Q: The target is 7,8-dihydroneopterin aldolase from Alphaproteobacteria.

Target sequence: MKTEIIIRNLRIHGYHGLKEAEKALGQIFEVDITCDMHTDVPPRDVMEDTVCYGEICDLVVSVSENEVFNLIETLAERIASAIFASFPPIQKVRVEIRKPRAPIRHIVNHVGIAIERDRHG

Starting minibinder: MSAEQKLMWEILEFGVDQFQLAKEDAASPDAREDGKEYAAYYAEKLEKIAKEYGFEKDFEEQVLN

Co-folded model of the target and the binder:
Amino acid sequence: MKTEIIIRNLRIHGYHGLKEAEKALGQIFEVDITCDMHTDVPPRDVMEDTVCYGEICDLVVSVSENEVFNLIETLAERIASAIFASFPPIQKVRVEIRKPRAPIRHIVNHVGIAIERDRHG
Amino acid sequence: MSAEQKLMWEILEFGVDQFQLAKEDAASPDAREDGKEYAAYYAEKLEKIAKEYGFEKDFEEQVLN
Repeated sequence: MKTEIIIRNLRIHGYHGLKEAEKALGQIFEVDITCDMHTDVPPRDVMEDTVCYGEICDLVVSVSENEVFNLIETLAERIASAIFASFPPIQKVRVEIRKPRAPIRHIVNHVGIAIERDRHG
Repeated sequence: MSAEQKLMWEILEFGVDQFQLAKEDAASPDAREDGKEYAAYYAEKLEKIAKEYGFEKDFEEQVLN
């Protein structure tokens, strides 16, 4: 069975970005994460067979707090790499990062990027 | 305004947007302690910038009104 772990709209604070306002004050980012893994059929109802989404959230917060990037693509790539390193069962990761209040003149709901990575390429 | 004041005004405007977003997060029924911390962070930073560059009235209008 393919199992998808879903995190929608995790709010994190970070100083990522190229604009001076972003570097000076930081901003609140919205993060969506989807992680794919295989689960036995029927599932054994044991924690050892899954990955805790709370721990994935903690890891994402840690990456954002410990580093500063110019591009949110780089942040997304670092998050995906950290997830693969910390959670061996995960085979594919999608990371979407949004700036809900990006410093642009256009009227949009948000801007953002998404990446998708397989563990082995 | 000088080039420095224009930049600090743009930083202030960006910060007000972040502050309003942080307040919305803190007011959520599922509010977390970190949402309240972000709102407090922006309130403090914006007040300091507004005082230093003479923007107190404009800051109060954007935050209080």

A: All structures and binding changes here are computed by a model rather than measured.

Q: What does the binder substitution Y42Q do?

A: Y42Q is predicted to impair binding severely. The tyrosine lies against target H13 and L25, hydrogen bonding to H13 and the backbone of L25, G26 and Q27. With glutamine, the binder cannot be placed reliably, suggesting that the ring and its hydroxyl anchor it.

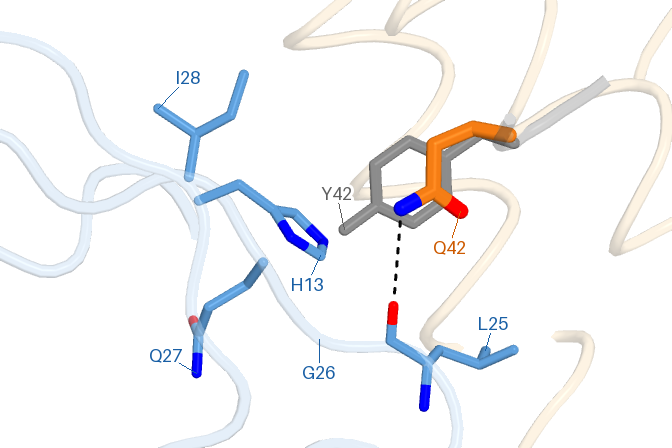
Y42Q beside target H13 and L25 to I28, with the old side chain gray, the new one orange and target residues blue. The close-ups each come from a single predicted structure, whose polar contacts are dashed; the description keeps to bonds found in a majority of the models.

Q: And F14D?

A: Predicted affinity is far lower. Phenylalanine rests among target A21, E22, Q27 and P103, whereas aspartate yields no trustworthy bound structure. A negative charge probably suits this spot beside target E22 poorly.

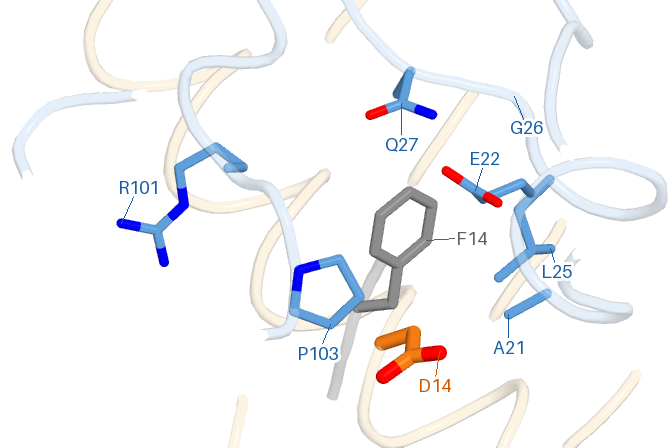
F14D with target A21, E22, Q27 and P103.

Q: How does I11Q+A22Y fare?

A: The pair is expected to reduce affinity. Q11 keeps isoleucine's contact with target A21 but trades L25 for A24, and Y22 reaches target R11 and I28. Binder Q18 shifts its hydrogen bond from the backbone of target I28 to that of R101. Either substitution could be responsible.

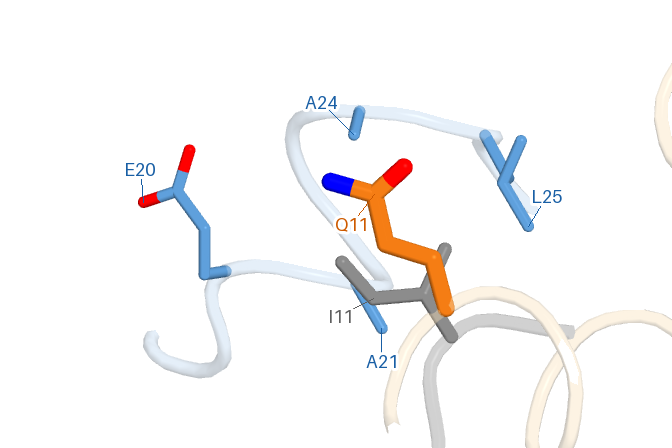
I11Q with target A21, A24 and L25.

Q: What about A22G?

A: It is predicted to destabilize the complex. Alanine only grazes target I28, yet with glycine, binder Q18 and L21 also lose hold of that residue. Glycine's flexibility may loosen the first helix.

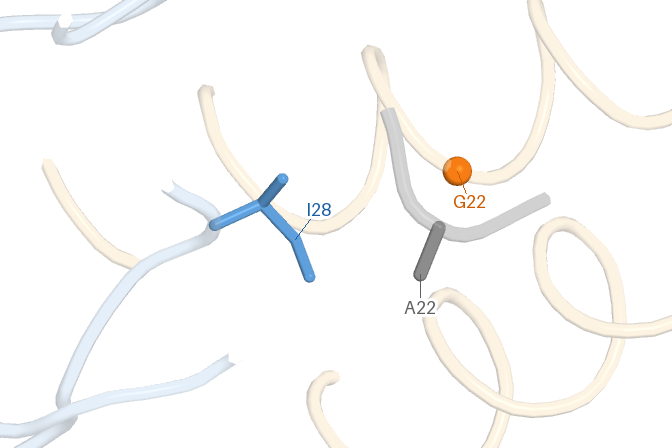
A22G with target I28.

Q: What happens with Y38W?

A: Y38W is predicted to improve binding and joins the parent sequence, the best design so far, on which each trial builds. Tyrosine on the second helix meets target H13 and I28; tryptophan here retains only H13, and binder D17 loses a backbone hydrogen bond with target R101. These contacts don't explain the gain, though the broader ring may cover H13 better.

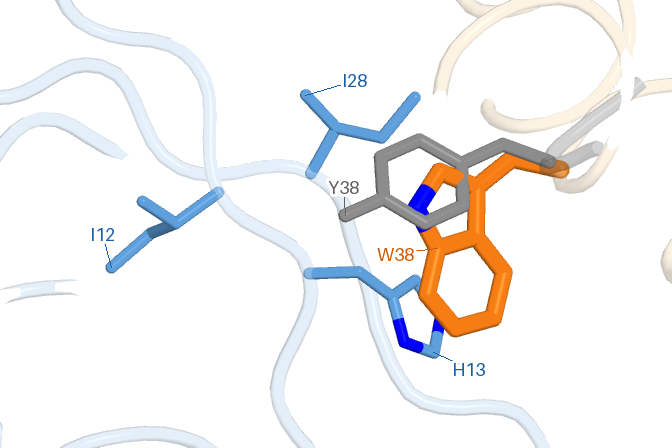
Y38W with target I12, H13 and I28.

Q: And W38G?

A: This variant is predicted to bind much more weakly. Glycine gives up the contact with target H13 and may also soften the helix, consistent with a preference for a large ring here.

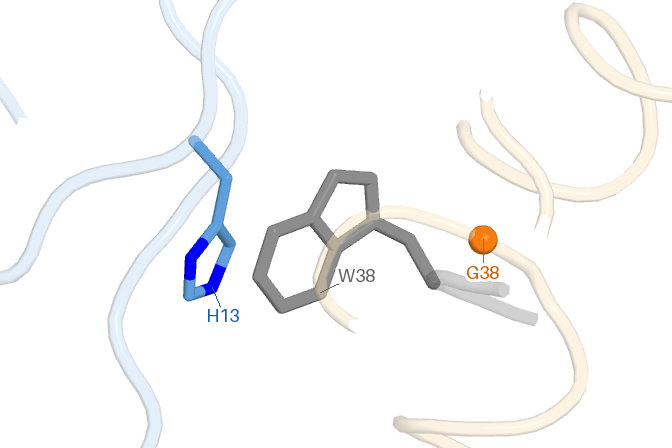
W38G with target H13.

Q: What does Y41I do?

A: It is expected to reduce affinity sharply. Tyrosine hydrogen bonds to target Y15 and the backbone of target L25, which isoleucine's side chain cannot do. Binder Y42 also loses its hold on target L25 and G26, so the neighbouring tyrosines appear to work together.

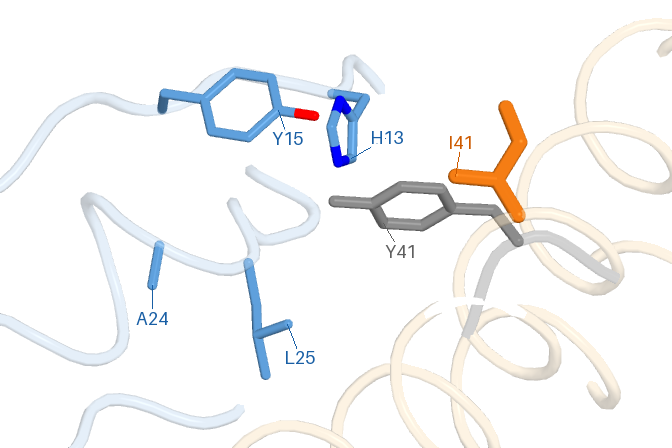
Y41I with target H13, Y15 and L25.

Q: How about Y42H?

A: Predicted affinity is lower. Histidine still bonds to target H13 and touches target L25, but the hydrogen bonds to the target backbone disappear. Its shorter ring seems to do part of tyrosine's job, which would explain a milder loss than with glutamine.

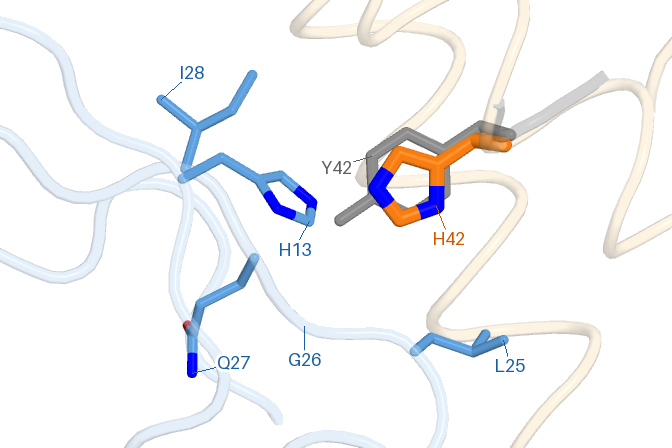
Y42H with target H13, L25, G26 and Q27.

Q: What comes of F14L+D25E?

A: Together they are predicted to impair binding. Leucine keeps target A21 and E22 but misses Q27 and P103, while glutamate preserves the salt bridge to target R11. The missing ring is a plausible cause, but this trial doesn't isolate it.

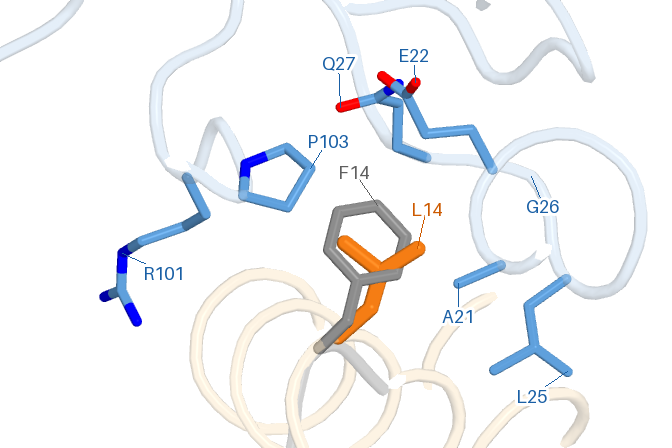
F14L with target A21, E22, Q27 and P103.

Q: And Q18T?

A: Q18T is predicted to destabilize the complex greatly. In the parent sequence, glutamine lies along target Q27 and hydrogen bonds to the backbone of I28 and R101. Threonine gives no dependable binding arrangement, perhaps because it cannot span that gap.

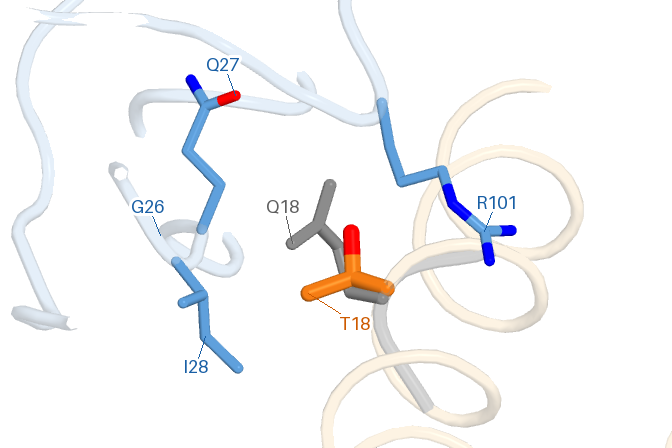
Q18T with target Q27, I28 and R101.

Q: What about Q18S?

A: Predicted affinity is again far lower, and the binder's placement is uncertain. A short side chain with a hydroxyl apparently cannot replace glutamine's amide, which can both donate and accept hydrogen bonds at a longer reach.

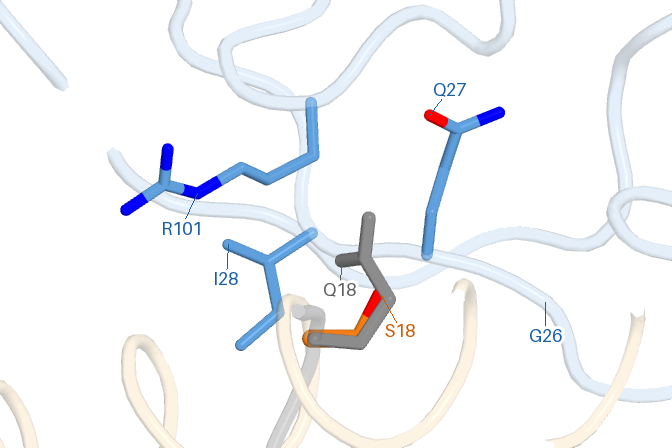
Q18S with target Q27, I28 and R101.

Q: How does L7H+Q18V do?

A: That design is predicted to bind more weakly. H7 hydrogen bonds to target E20, which leucine simply touches. V18 stays against target Q27 without glutamine's backbone bonds, and binder E24 loses its salt bridge to target R101. With both substitutions present, it is unclear why the loss is milder than with threonine or serine.

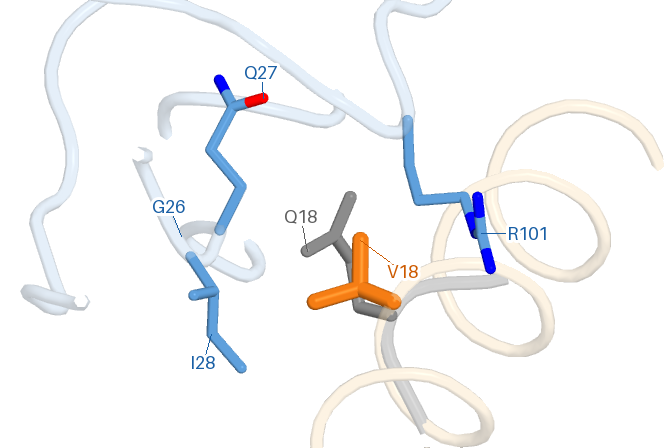
Q18V with target Q27, I28 and R101.

Q: What does D25L do?

A: D25L is expected to enhance affinity and enters the parent sequence. The salt bridge to target R11 goes, but leucine still leans on R11 and adds target I28, while binder D17 regains its backbone bond with target R101. Covering the isoleucine and arginine's hydrocarbon stem may be worth more than the charge pair.

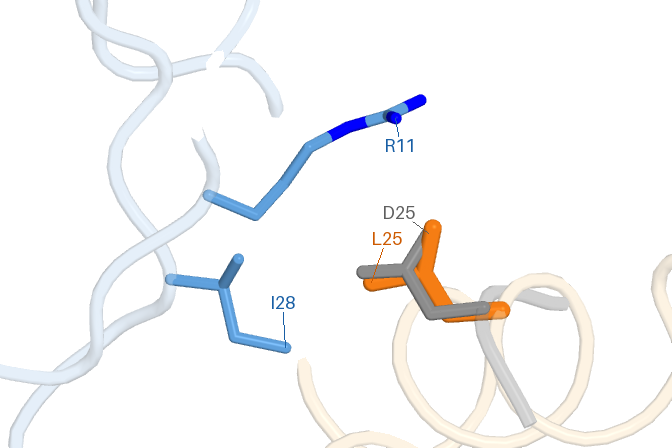
D25L with target R11 and I28.

Q: And E37K?

A: Predicted affinity is essentially unchanged, so the parent sequence stays. Binder L7 picks up a contact with target E20, but neither side chain at binder position 37 consistently reaches the target, which may be why reversing the charge matters little.

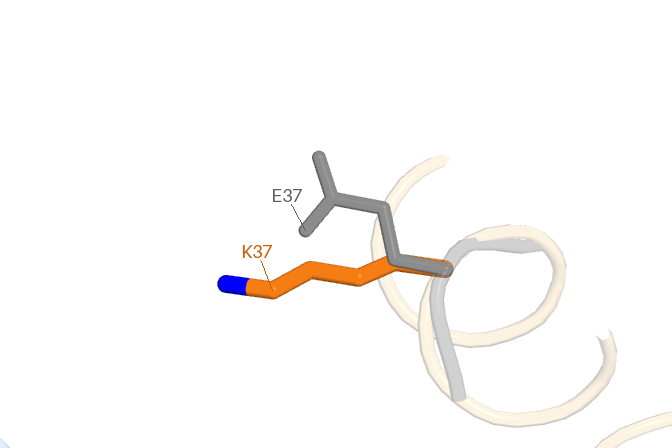
E37K, with no target residue close enough to draw.

Q: What about D34Q+E37K?

A: This pair is predicted to stabilize the complex, and both substitutions are carried forward. Since E37K alone is neutral, D34Q seems to matter, by itself or together with K37. Neither position has a lasting target contact before or after, so the contacts offer no explanation.

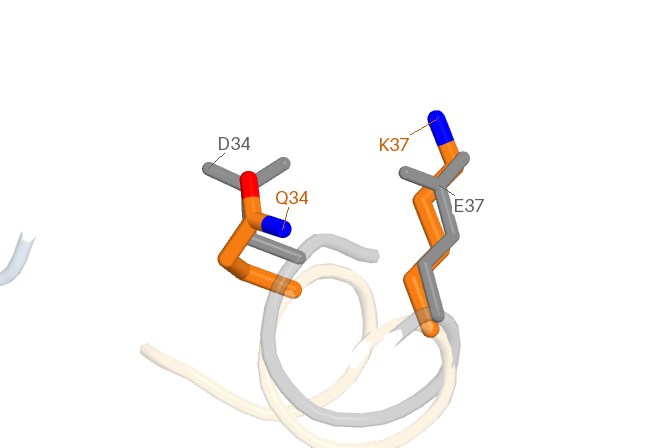
D34Q+E37K, with no target residue close enough to draw.

Q: What happens with Q18K+L25Y on the binder?

A: Predicted affinity is much lower. K18 bonds to the backbone of target P100 and R101 instead of I28 and R101. Y25 keeps target R11 and I28 and adds a hydrogen bond to E30. New salt bridges form elsewhere, but binder L21 loses target I28, and binder Y41 and Y42 lose interactions with target L25. The added polar contacts seemingly cannot offset this disturbance, though neither substitution can be singled out.

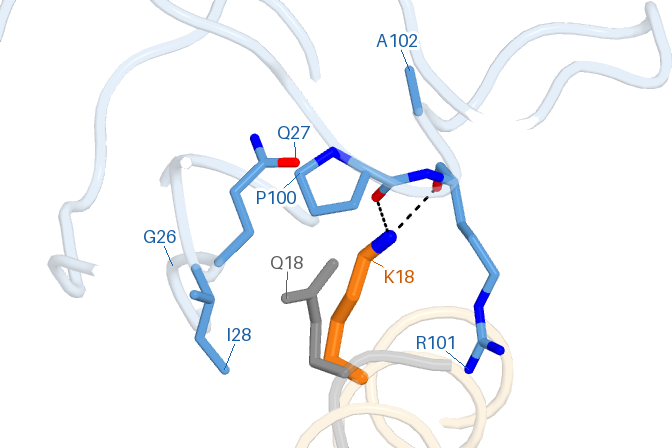
Q18K with target Q27, I28, P100 and R101.

Q: And L12F?

A: The variant is predicted to bind more tightly and becomes the parent sequence. Neither leucine nor phenylalanine consistently touches the target, so the contacts leave this unexplained; an effect on the binder's own fold is possible.

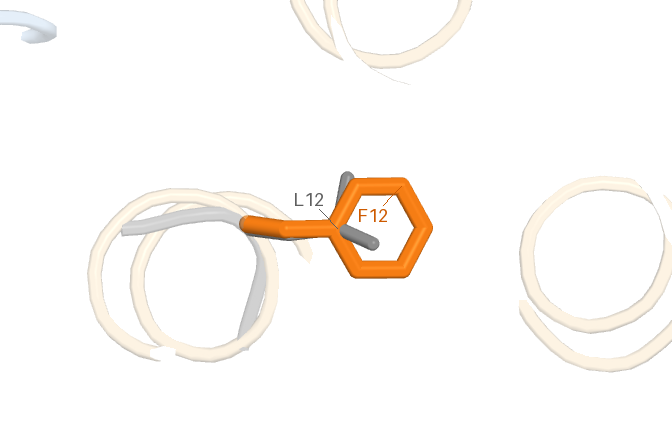
L12F, with no target residue close enough to draw.

Q: Which design ranks highest overall?

A: The one carrying L12F+D25L+D34Q+E37K+Y38W, whose predicted affinity is far higher than the starting binder's.

Its sequence: MSAEQKLMWEIFEFGVDQFQLAKELAASPDAREQGKKWAAYYAEKLEKIAKEYGFEKDFEEQVLN

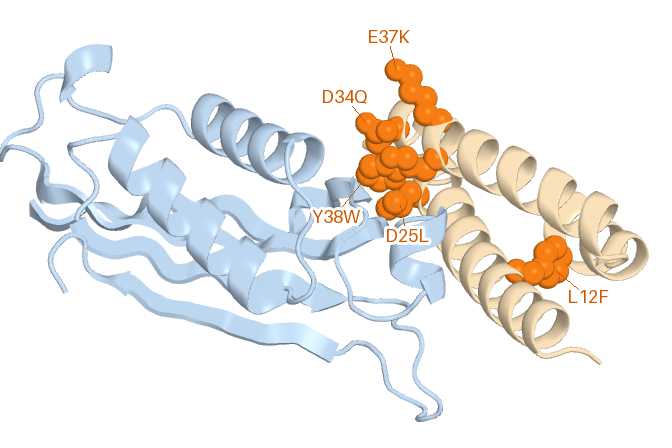
The final complex, with the target pale blue, the binder pale orange and side chains that differ from the start as orange spheres.

Q: What does this target want from a binder?

A: The predictions favor aromatic side chains combined with hydrogen bonds to the target's backbone. On the binder's first helix, that means F14 against target A21, E22, Q27 and P103, and the Q18 amide reaching the backbone of target I28 and R101. On the second, W38 covers target H13, Y41 bonds to target Y15 and the L25 backbone, and Y42 bonds to target H13 and the backbone from L25 to Q27.

Around that core, they favor leucine over aspartate at binder position 25, facing target R11 and I28, along with F12 and the Q34 and K37 pair outside the contact surface. They argue against glycine at binder positions 22 and 38, short side chains at 18, and shrinking or removing the rings at 14, 38, 41 and 42.